Q: The target is an HPt domain-containing protein from Rhodobacterales, with this sequence: MAPVERPAMNTAQIETLCCDLGPNAAEDVVCRAMEELAQRLCIIQRQASAGPQEDMHKGLKALAAIADQIGLCTLSRVAHDVMTCIEYGDRVAEAATLARLTRTGERSLTELWDISAFSL

The starting nanobody, numbered sequentially along its chain, is: QVQLQESGGGLVQPGGSLRLSCAASGFTVITKVVGWFRQAPGKEREFVAASAAMVGRTNYADSVKGRFTISTDNAKNTVYLQMNSLNSGDTAVYYCAAGRLLNLRGFRNQDRLYWGQGTQVTVSS

Predicted structure:
């Protein structure tokens, strides 16, 4: 079976939120983060097609920070990889890594969505 | 600030089709669960369909599975409900609703949703 990239998640970070805040407040934090990630993925996809690279870099930085907040480790790492491609001016690697970001982002949100039935 | 505007309702014969539209403002539809409920005269509002487009998930009430299709046009910030093979049991006011990007079970909790004004669908023989 050929492996499909599986986003790593730090589920302990979500458990820590539940312990620290209680399950209702933790649900609100996770929900807001999911919605913000979805919005930023949409914006970055548009910016990759037609927008300034500076705006995309800022959006990637914000996306990585949100992913870190809720333990989406692979998503955060891929966002940083895109930022590195932008900083080095490597347009070919940027395009490839941006496609990876989109796929990783969608899978990360889907996986978090699927487990939210237990915590949220 | 969040607003939902339904359109596309009307009178249709049994077996006919209609497409409802729900234009959203104040948020991006892909960042929420967006869907449809309906309320027939004298009955409680019931779930019809919902979409979490960013995560590629849809859910339908059993009474409409195979006949109705929910879809999203992100460029127009609009959610559609394609209704085929309509029957008299589908006569109702159809409401667009939006909720947090949680699993679709949470969408069925009507207390946490934003609502549109509704559009009438009448299926008459």
């Amino acid at each position: 079976m050929a492996p499909v990239e599986r986003p790593a998640m730090n589920t302990a970070q979500i458990e820590t939120l539940c312990c620290d805040l209680g399950p209702n407040a933790a649900e609100d934090v996770v929900c807001r983060a999911m919605e913000e990630l979805a919005q930023r993925l949409c914006i970055i996809q548009r910016q990759a097609s037609a927008g300034p690279q500076e705006d995309m870099h800022k959006g990637l930085k914000a996306l990585a920070a949100i992913a870190d907040q809720i333990g989406l480790c692979t998503l955060s790492r891929v966002a940083h990889d895109v930022m590195t491609c932008i900083e080095y001016g490597d347009r070919v690697a940027e395009a490839a890594t941006l496609a990876r970001l989109t796929r990783t982002g969608e899978r990360s949100l889907t996986e978090l969505w699927d487990i939210s039935a237990f915590s949220l | 600030q969040v607003q939902l505007q339904e359109s596309g309702g009307g009178l249709v014969q049994p077996g006919g089709s209609l497409r409802l539209s729900c234009a959203a403002s104040g948020f991006t539809v892909i960042t929420k669960v967006v869907g449809w409920f309906r309320q027939a005269p004298g009955k409680e509002r019931e779930f019809v369909a919902a979409s979490a487009a960013m995560v590629g998930r849809t859910n339908y009430a059993d009474s409409v599975k195979g006949r109705f299709t929910i879809s999203t046009d992100n460029a127009k910030n609009t959610v559609y409900l394609q209704m085929n093979s309509l029957n008299s049991g589908d006569t109702a006011v159809y409401y667009c609703a939006a909720g947090r990007l949680l699993n679709l079970r949470g969408f069925r909790n009507q207390d946490r949703l934003y609502w549109g004004q509704g559009t009438q669908v009448t299926v008459s023989s």

A: All structures and effects on binding here are computed, and none has been measured.

Q: The first trial makes p.Arg57His in the binder's CDR2 and p.Asn103Trp in CDR3. What do the old residues touch, and what happens?

A: Their partners are unknown, because the starting design, our reference, has no reliable placement on the target. The pair is predicted to weaken binding. The mutant's placement is also uncertain, so contacts offer no explanation.

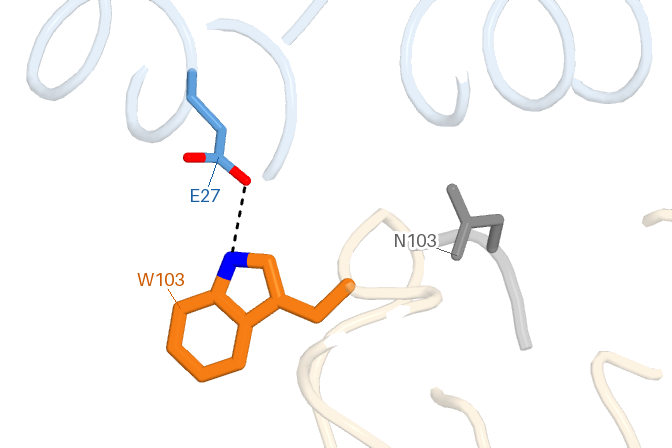
Close-up of p.Asn103Trp near target Glu27, with the old binder laid onto the new pose (old side chain gray, new one orange, target residues blue). Each close-up shows one of several predicted models, with close polar atoms joined by dashes; a bond that most other predictions lack is treated as absent in the text.

Q: What about p.Thr31Pro, at a CDR1 position with no known partner?

A: The modelled interaction gets weaker. Proline restricts the backbone, but without a dependable pose its role is unclear.

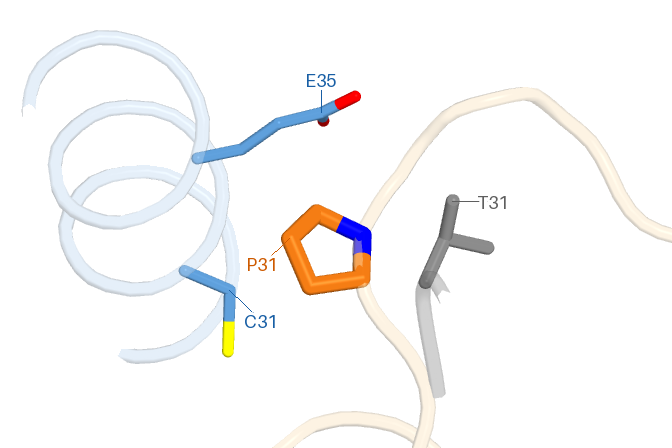
The p.Thr31Pro mutation with target Cys31 and Glu35, the old binder overlaid on the new pose.

Q: And p.Val55Leu in CDR2 with p.Asn103Arg in CDR3, where contacts are likewise undefined?

A: Together they are predicted to weaken binding. The binder still finds no settled position, and neither mutation can be singled out.

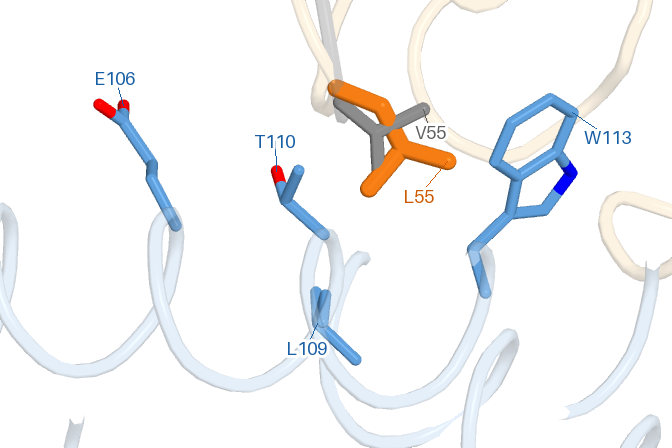
The p.Val55Leu mutation with target Glu106, Leu109, Thr110 and Trp113.

Q: Back at binder Thr31, still without a known partner, how does p.Thr31Leu fare?

A: The modelled interaction is weaker, and the pose stays uncertain. Both replacements remove a small polar side chain, which may matter, though no contacts show it.

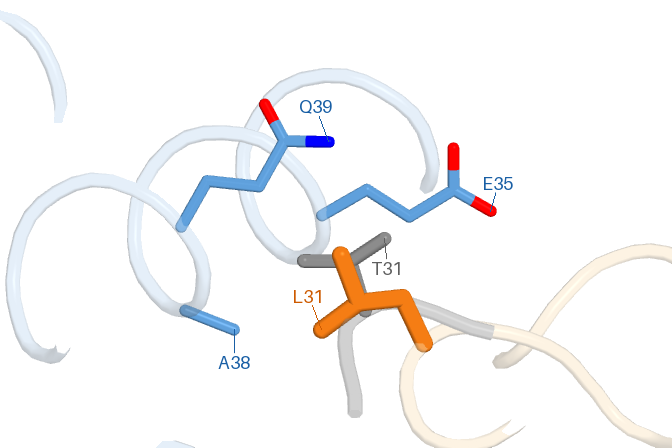
The p.Thr31Leu mutation with target Glu35, Ala38 and Gln39.

Q: What does p.Leu102Gly do in CDR3, where the leucine has no established contacts?

A: The modelled interaction gets much stronger, and this becomes the reference. A credible pose appears, with Gly102 just brushing target Glu27, Cys31, Met34, Trp113 and Ser116. Glycine has no side chain and allows unusual backbone angles, so it probably relieves crowding or lets the loop settle against the helices.

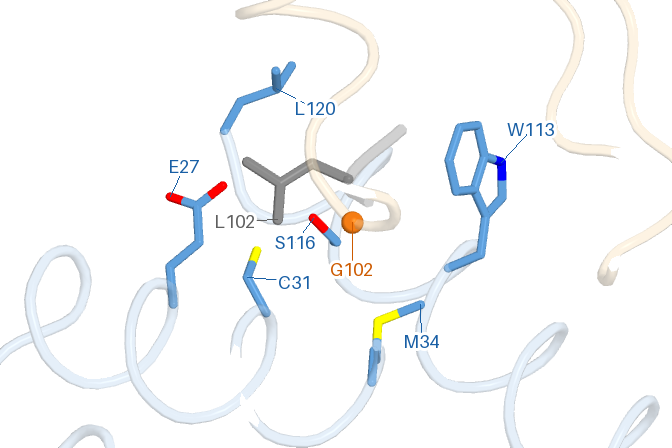
The p.Leu102Gly mutation with target Glu27, Cys31, Met34, Trp113, Ser116 and Leu120.

Q: In CDR1, Ile30 rests against target Cys42, and Val33 against target Trp113. What follows from p.Ile30Arg with p.Val33Ile?

A: The pair is predicted to strengthen binding, and both are carried forward. Arg30 forms a salt bridge with target Glu106, while Ile33 stays against Trp113. Binder Met54 also gains contact with target Glu106, and binder Arg100 with target Cys31. Charge pairing and fuller hydrophobic packing are both plausible causes, and this trial cannot separate them.

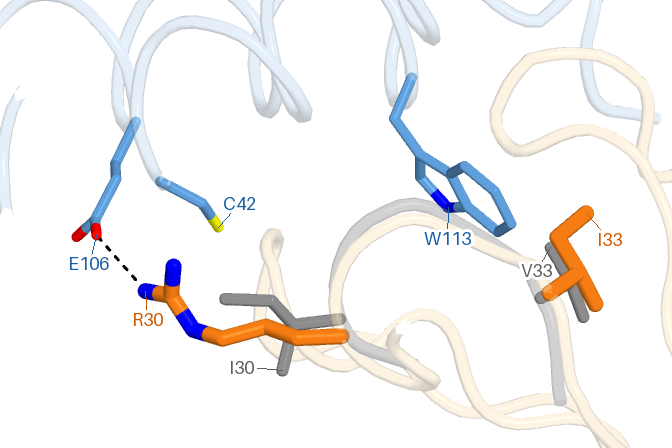
The p.Ile30Arg and p.Val33Ile mutations with target Cys42, Glu106 and Trp113.

Q: Leu104 in CDR3 lies against target Trp113. What happens with p.Leu104Arg?

A: The modelled interaction is essentially unchanged, so the reference stands. Arg104 keeps that contact and hydrogen-bonds to the Trp113 backbone. Binder Lys32 and Leu101 gain contacts with target Glu35, and Leu101 also settles against Trp113. These additions bring no clear benefit, perhaps because confining a flexible, charged side chain has a cost.

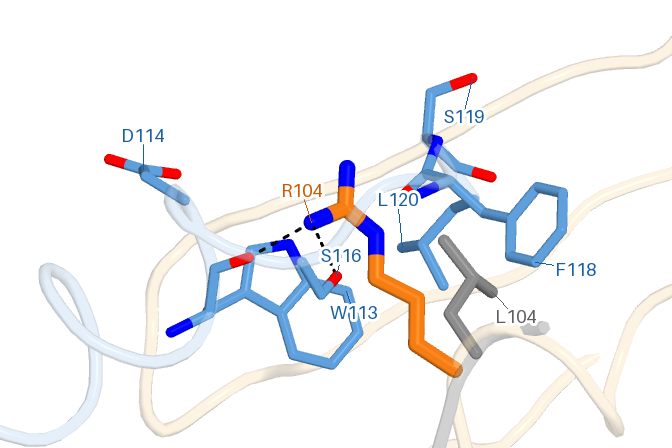
The p.Leu104Arg mutation with target Trp113, Asp114, Ser116, Phe118, Ser119 and Leu120.

Q: Binder Leu101 only grazes target Met34, Ala38 and Trp113, and Leu104 leans on Trp113. How about p.Leu101Trp with p.Leu104Phe?

A: They are predicted to weaken binding sharply, and are dropped. Trp101 presses against target Met34, Glu35, Leu109 and Trp113, Phe104 stays on Trp113, and binder Asn103 hydrogen-bonds to target Glu27. However, binder Met54 loses its contact with Glu106, and Arg100 its contact with Cys31. The added aromatic bulk may push the loops out of their preferred fit.

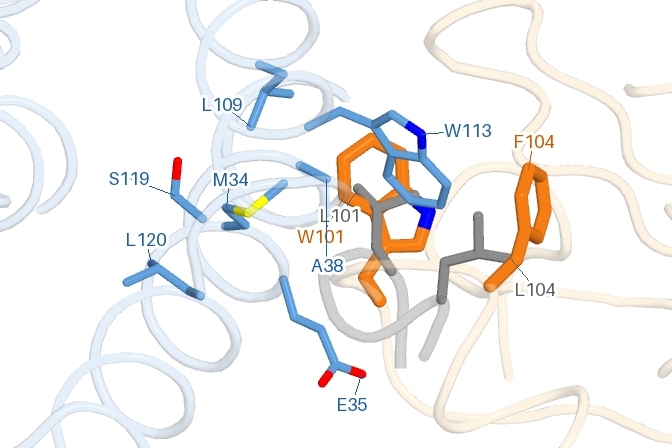
The p.Leu101Trp and p.Leu104Phe mutations with target Met34, Glu35, Ala38, Leu109, Trp113, Ser119 and Leu120.

Q: In CDR2, Val55 nestles against target Leu109, Thr110 and Trp113, while Arg57 lies along Trp113 and forms a salt bridge with target Asp114. What comes of p.Val55Thr with p.Arg57Leu?

A: The modelled interaction gets far weaker, and the binder loses its defined pose. Threonine brings a hydroxyl to a largely hydrophobic patch, and leucine cannot pair with Asp114. Either could be responsible.

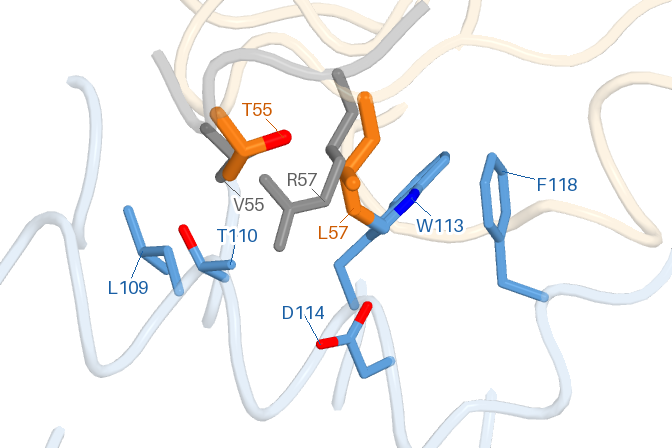
The p.Val55Thr and p.Arg57Leu mutations with target Leu109, Thr110, Trp113, Asp114 and Phe118.

Q: Another trial combines p.Arg30Asp and p.Arg57Tyr. The first arginine pairs with target Glu106, the second with Asp114 beside Trp113. What is the result?

A: A large weakening of binding is predicted, with no trustworthy pose. Aspartate would put a negative charge near Glu106, and tyrosine, though it could stack on tryptophan, cannot form a salt bridge. Losing both charge pairs is a likely cause.

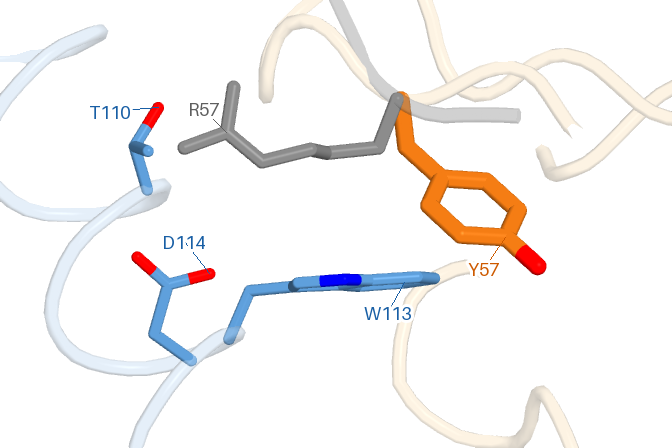
The p.Arg57Tyr mutation with target Thr110, Trp113 and Asp114.

Q: What if p.Arg57Ala, at that Trp113 and Asp114 contact, accompanies p.Leu101Pro, where leucine lightly meets target Met34, Ala38 and Trp113?

A: The modelled interaction becomes much weaker, and placement is again unreliable. Alanine lacks arginine's reach and charge, while proline could distort CDR3, so the cause may lie in either loop.

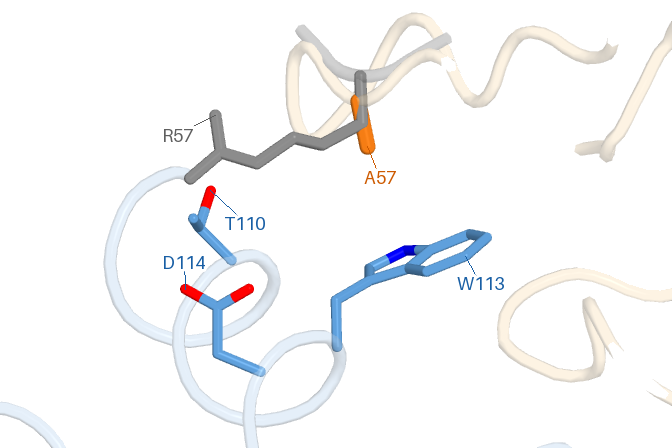
The p.Arg57Ala mutation with target Thr110, Trp113 and Asp114.

Q: Lys32 in CDR1 has a salt bridge to target Glu35. How does p.Lys32Tyr fare alongside p.Arg57Val, again at the Trp113 and Asp114 contact?

A: This pair is predicted to weaken binding greatly, and leaves no clear pose. Both mutations remove a positive charge facing an acidic residue. Every design lacking Arg57 has fared worse, suggesting that it is an anchor, although each carries a second mutation.

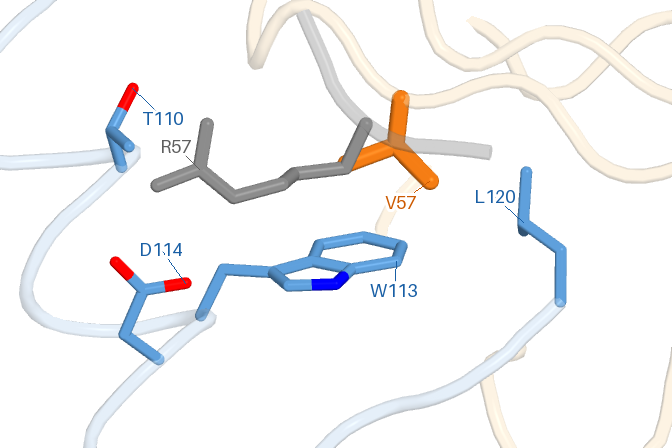
The p.Arg57Val mutation with target Thr110, Trp113, Asp114 and Leu120.

Q: Arg100 in CDR3 forms salt bridges with target Asp28 and Glu35, touches Cys31, and sits near the like-charged Arg32. What does p.Arg100Lys do?

A: Predicted binding stays about level, and the reference keeps its arginine. Lys100 simply rests against Glu35, and binder Met54 loses contact with target Glu106. The salt bridges may be worth little here, or their loss may be offset by less repulsion from Arg32.

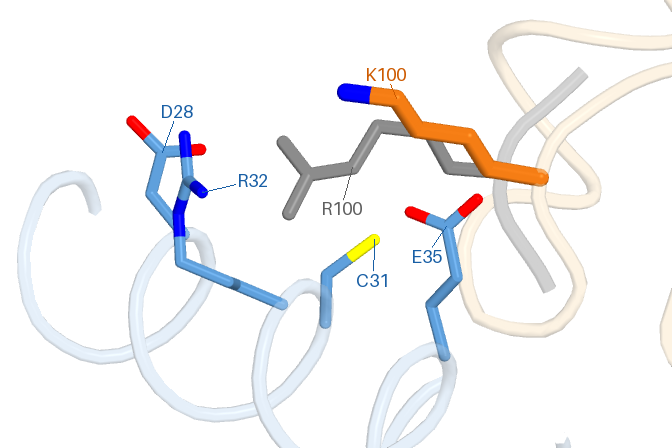
The p.Arg100Lys mutation with target Asp28, Cys31, Arg32 and Glu35.

Q: Binder Thr28 in CDR1 has no steady partner, and Leu104 touches target Trp113. What happens with p.Thr28Asp and p.Leu104Lys?

A: The modelled interaction gets stronger, making this the reference. Binder Asp28 skims target Cys42, and Arg30 gains contact with that cysteine too. Lys104 hydrogen-bonds to the Trp113 backbone and lies against both Trp113 and Phe118. Arginine made such a bond without benefit, so the Phe118 contact or the CDR1 change seems a likelier explanation.

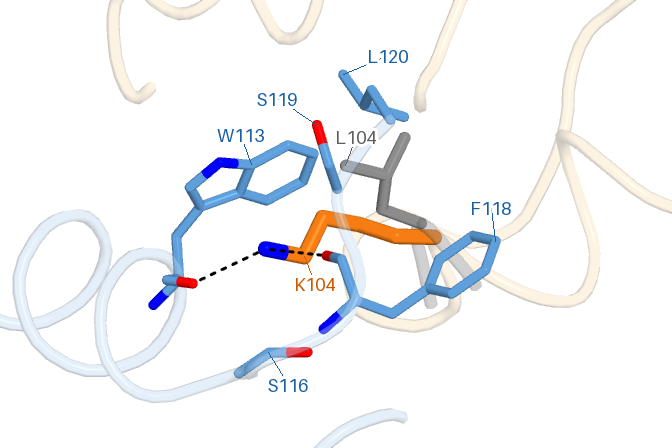
The p.Leu104Lys mutation with target Trp113, Ser116, Phe118, Ser119 and Leu120.

Q: With Lys104 touching target Trp113 and Phe118 and bonded to the Trp113 backbone, what does p.Lys104Pro do?

A: It is predicted to strengthen binding, and joins the reference. Pro104 gives up the hydrogen bond but keeps both aromatic contacts, so that bond appears dispensable. Proline's ring suits aromatic surfaces, and its rigidity may hold CDR3 in a favorable shape.

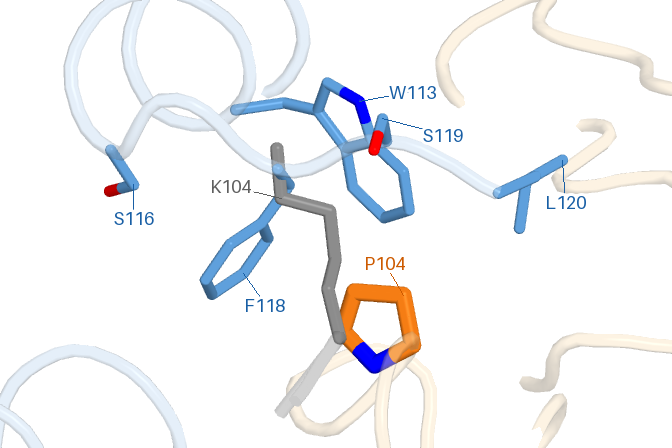
The p.Lys104Pro mutation with target Trp113, Ser116, Phe118, Ser119 and Leu120.

Q: Ile33 in CDR1 now contacts target Leu120, and Ala52 in CDR2 touches Trp113 and Leu120. What about p.Ile33Leu with p.Ala52Ile?

A: The modelled interaction gets much weaker, so neither is kept. Leu33 meets Trp113 instead, Ile52 retains alanine's partners, and binder Pro104 and Phe107 reach Leu120. Meanwhile binder Ala50 loses Leu120, Arg57 loses Trp113, and Asp28 loses Cys42. Extra bulk at 52 or the altered branching at 33 may disturb a snug fit.

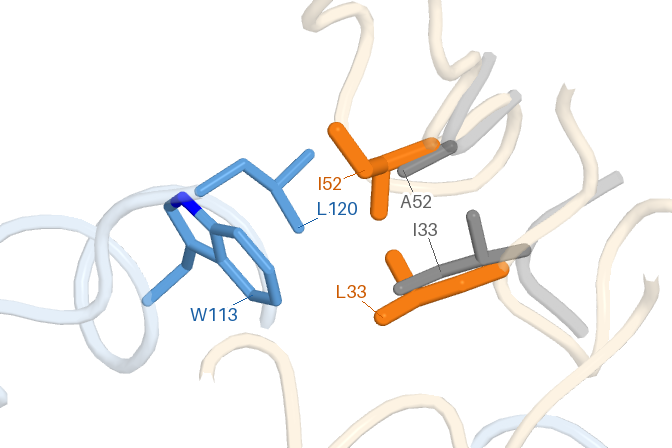
The p.Ala52Ile and p.Ile33Leu mutations with target Trp113 and Leu120.

Q: Which design is best overall?

A: The one carrying p.Thr28Asp, p.Ile30Arg, p.Val33Ile, p.Leu102Gly and p.Leu104Pro. It is predicted to bind far more strongly than the start, with a well-defined interface.

Its sequence is: QVQLQESGGGLVQPGGSLRLSCAASGFDVRTKIVGWFRQAPGKEREFVAASAAMVGRTNYADSVKGRFTISTDNAKNTVYLQMNSLNSGDTAVYYCAAGRLGNPRGFRNQDRLYWGQGTQVTVSS

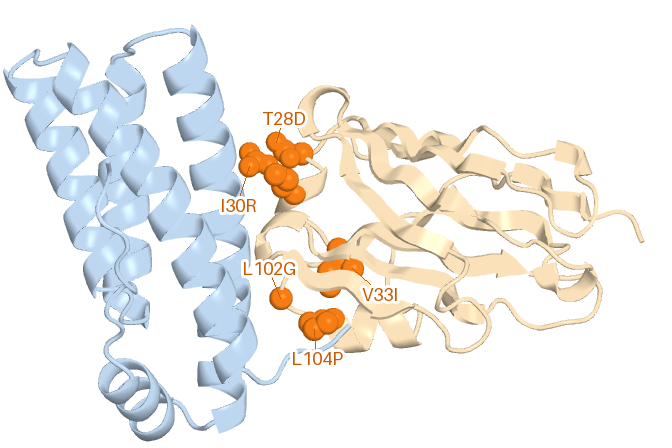
The whole final complex, with the target pale blue, the binder pale orange, and side chains that differ from the start as orange spheres.

Q: What does this target want from a binder?

A: The predictions favor close hydrophobic contact around target Trp113, Phe118 and Leu120. Binder Ala52, Val55, Leu101 and Pro104 surround Trp113, with Pro104 also meeting Phe118. Ile33, Ala50 and Ala52 cradle Leu120, whose backbone hydrogen-bonds with binder Asn59 and Arg108. Met54 and Val55 cover target Leu109.

In CDR3, they favor glycine at 102, whose backbone hydrogen-bonds to target Glu35 in the final model, and rigid proline at 104. Each has support from a single mutation.

Around this core, they favor complementary charges: binder Arg57 with target Asp114, Arg100 with Glu35, and binder Asp28 with target Arg46. Lysine serves about equally at 100. Binder Arg30 ends up touching Cys42 and hydrogen-bonding to Gln45, so its earlier Glu106 salt bridge may be unnecessary. The small Thr31 fits against target Ala38, Gln39 and Cys42.

The predictions argue against proline or leucine at 31, at least in the starting design. With the caveat that these mutations come in pairs, they also disfavor replacing Arg57, placing aromatics at 101 and 104, and enlarging Ala52 while reshaping Ile33. Extra contacts alone are a poor guide to a stronger modelled interaction.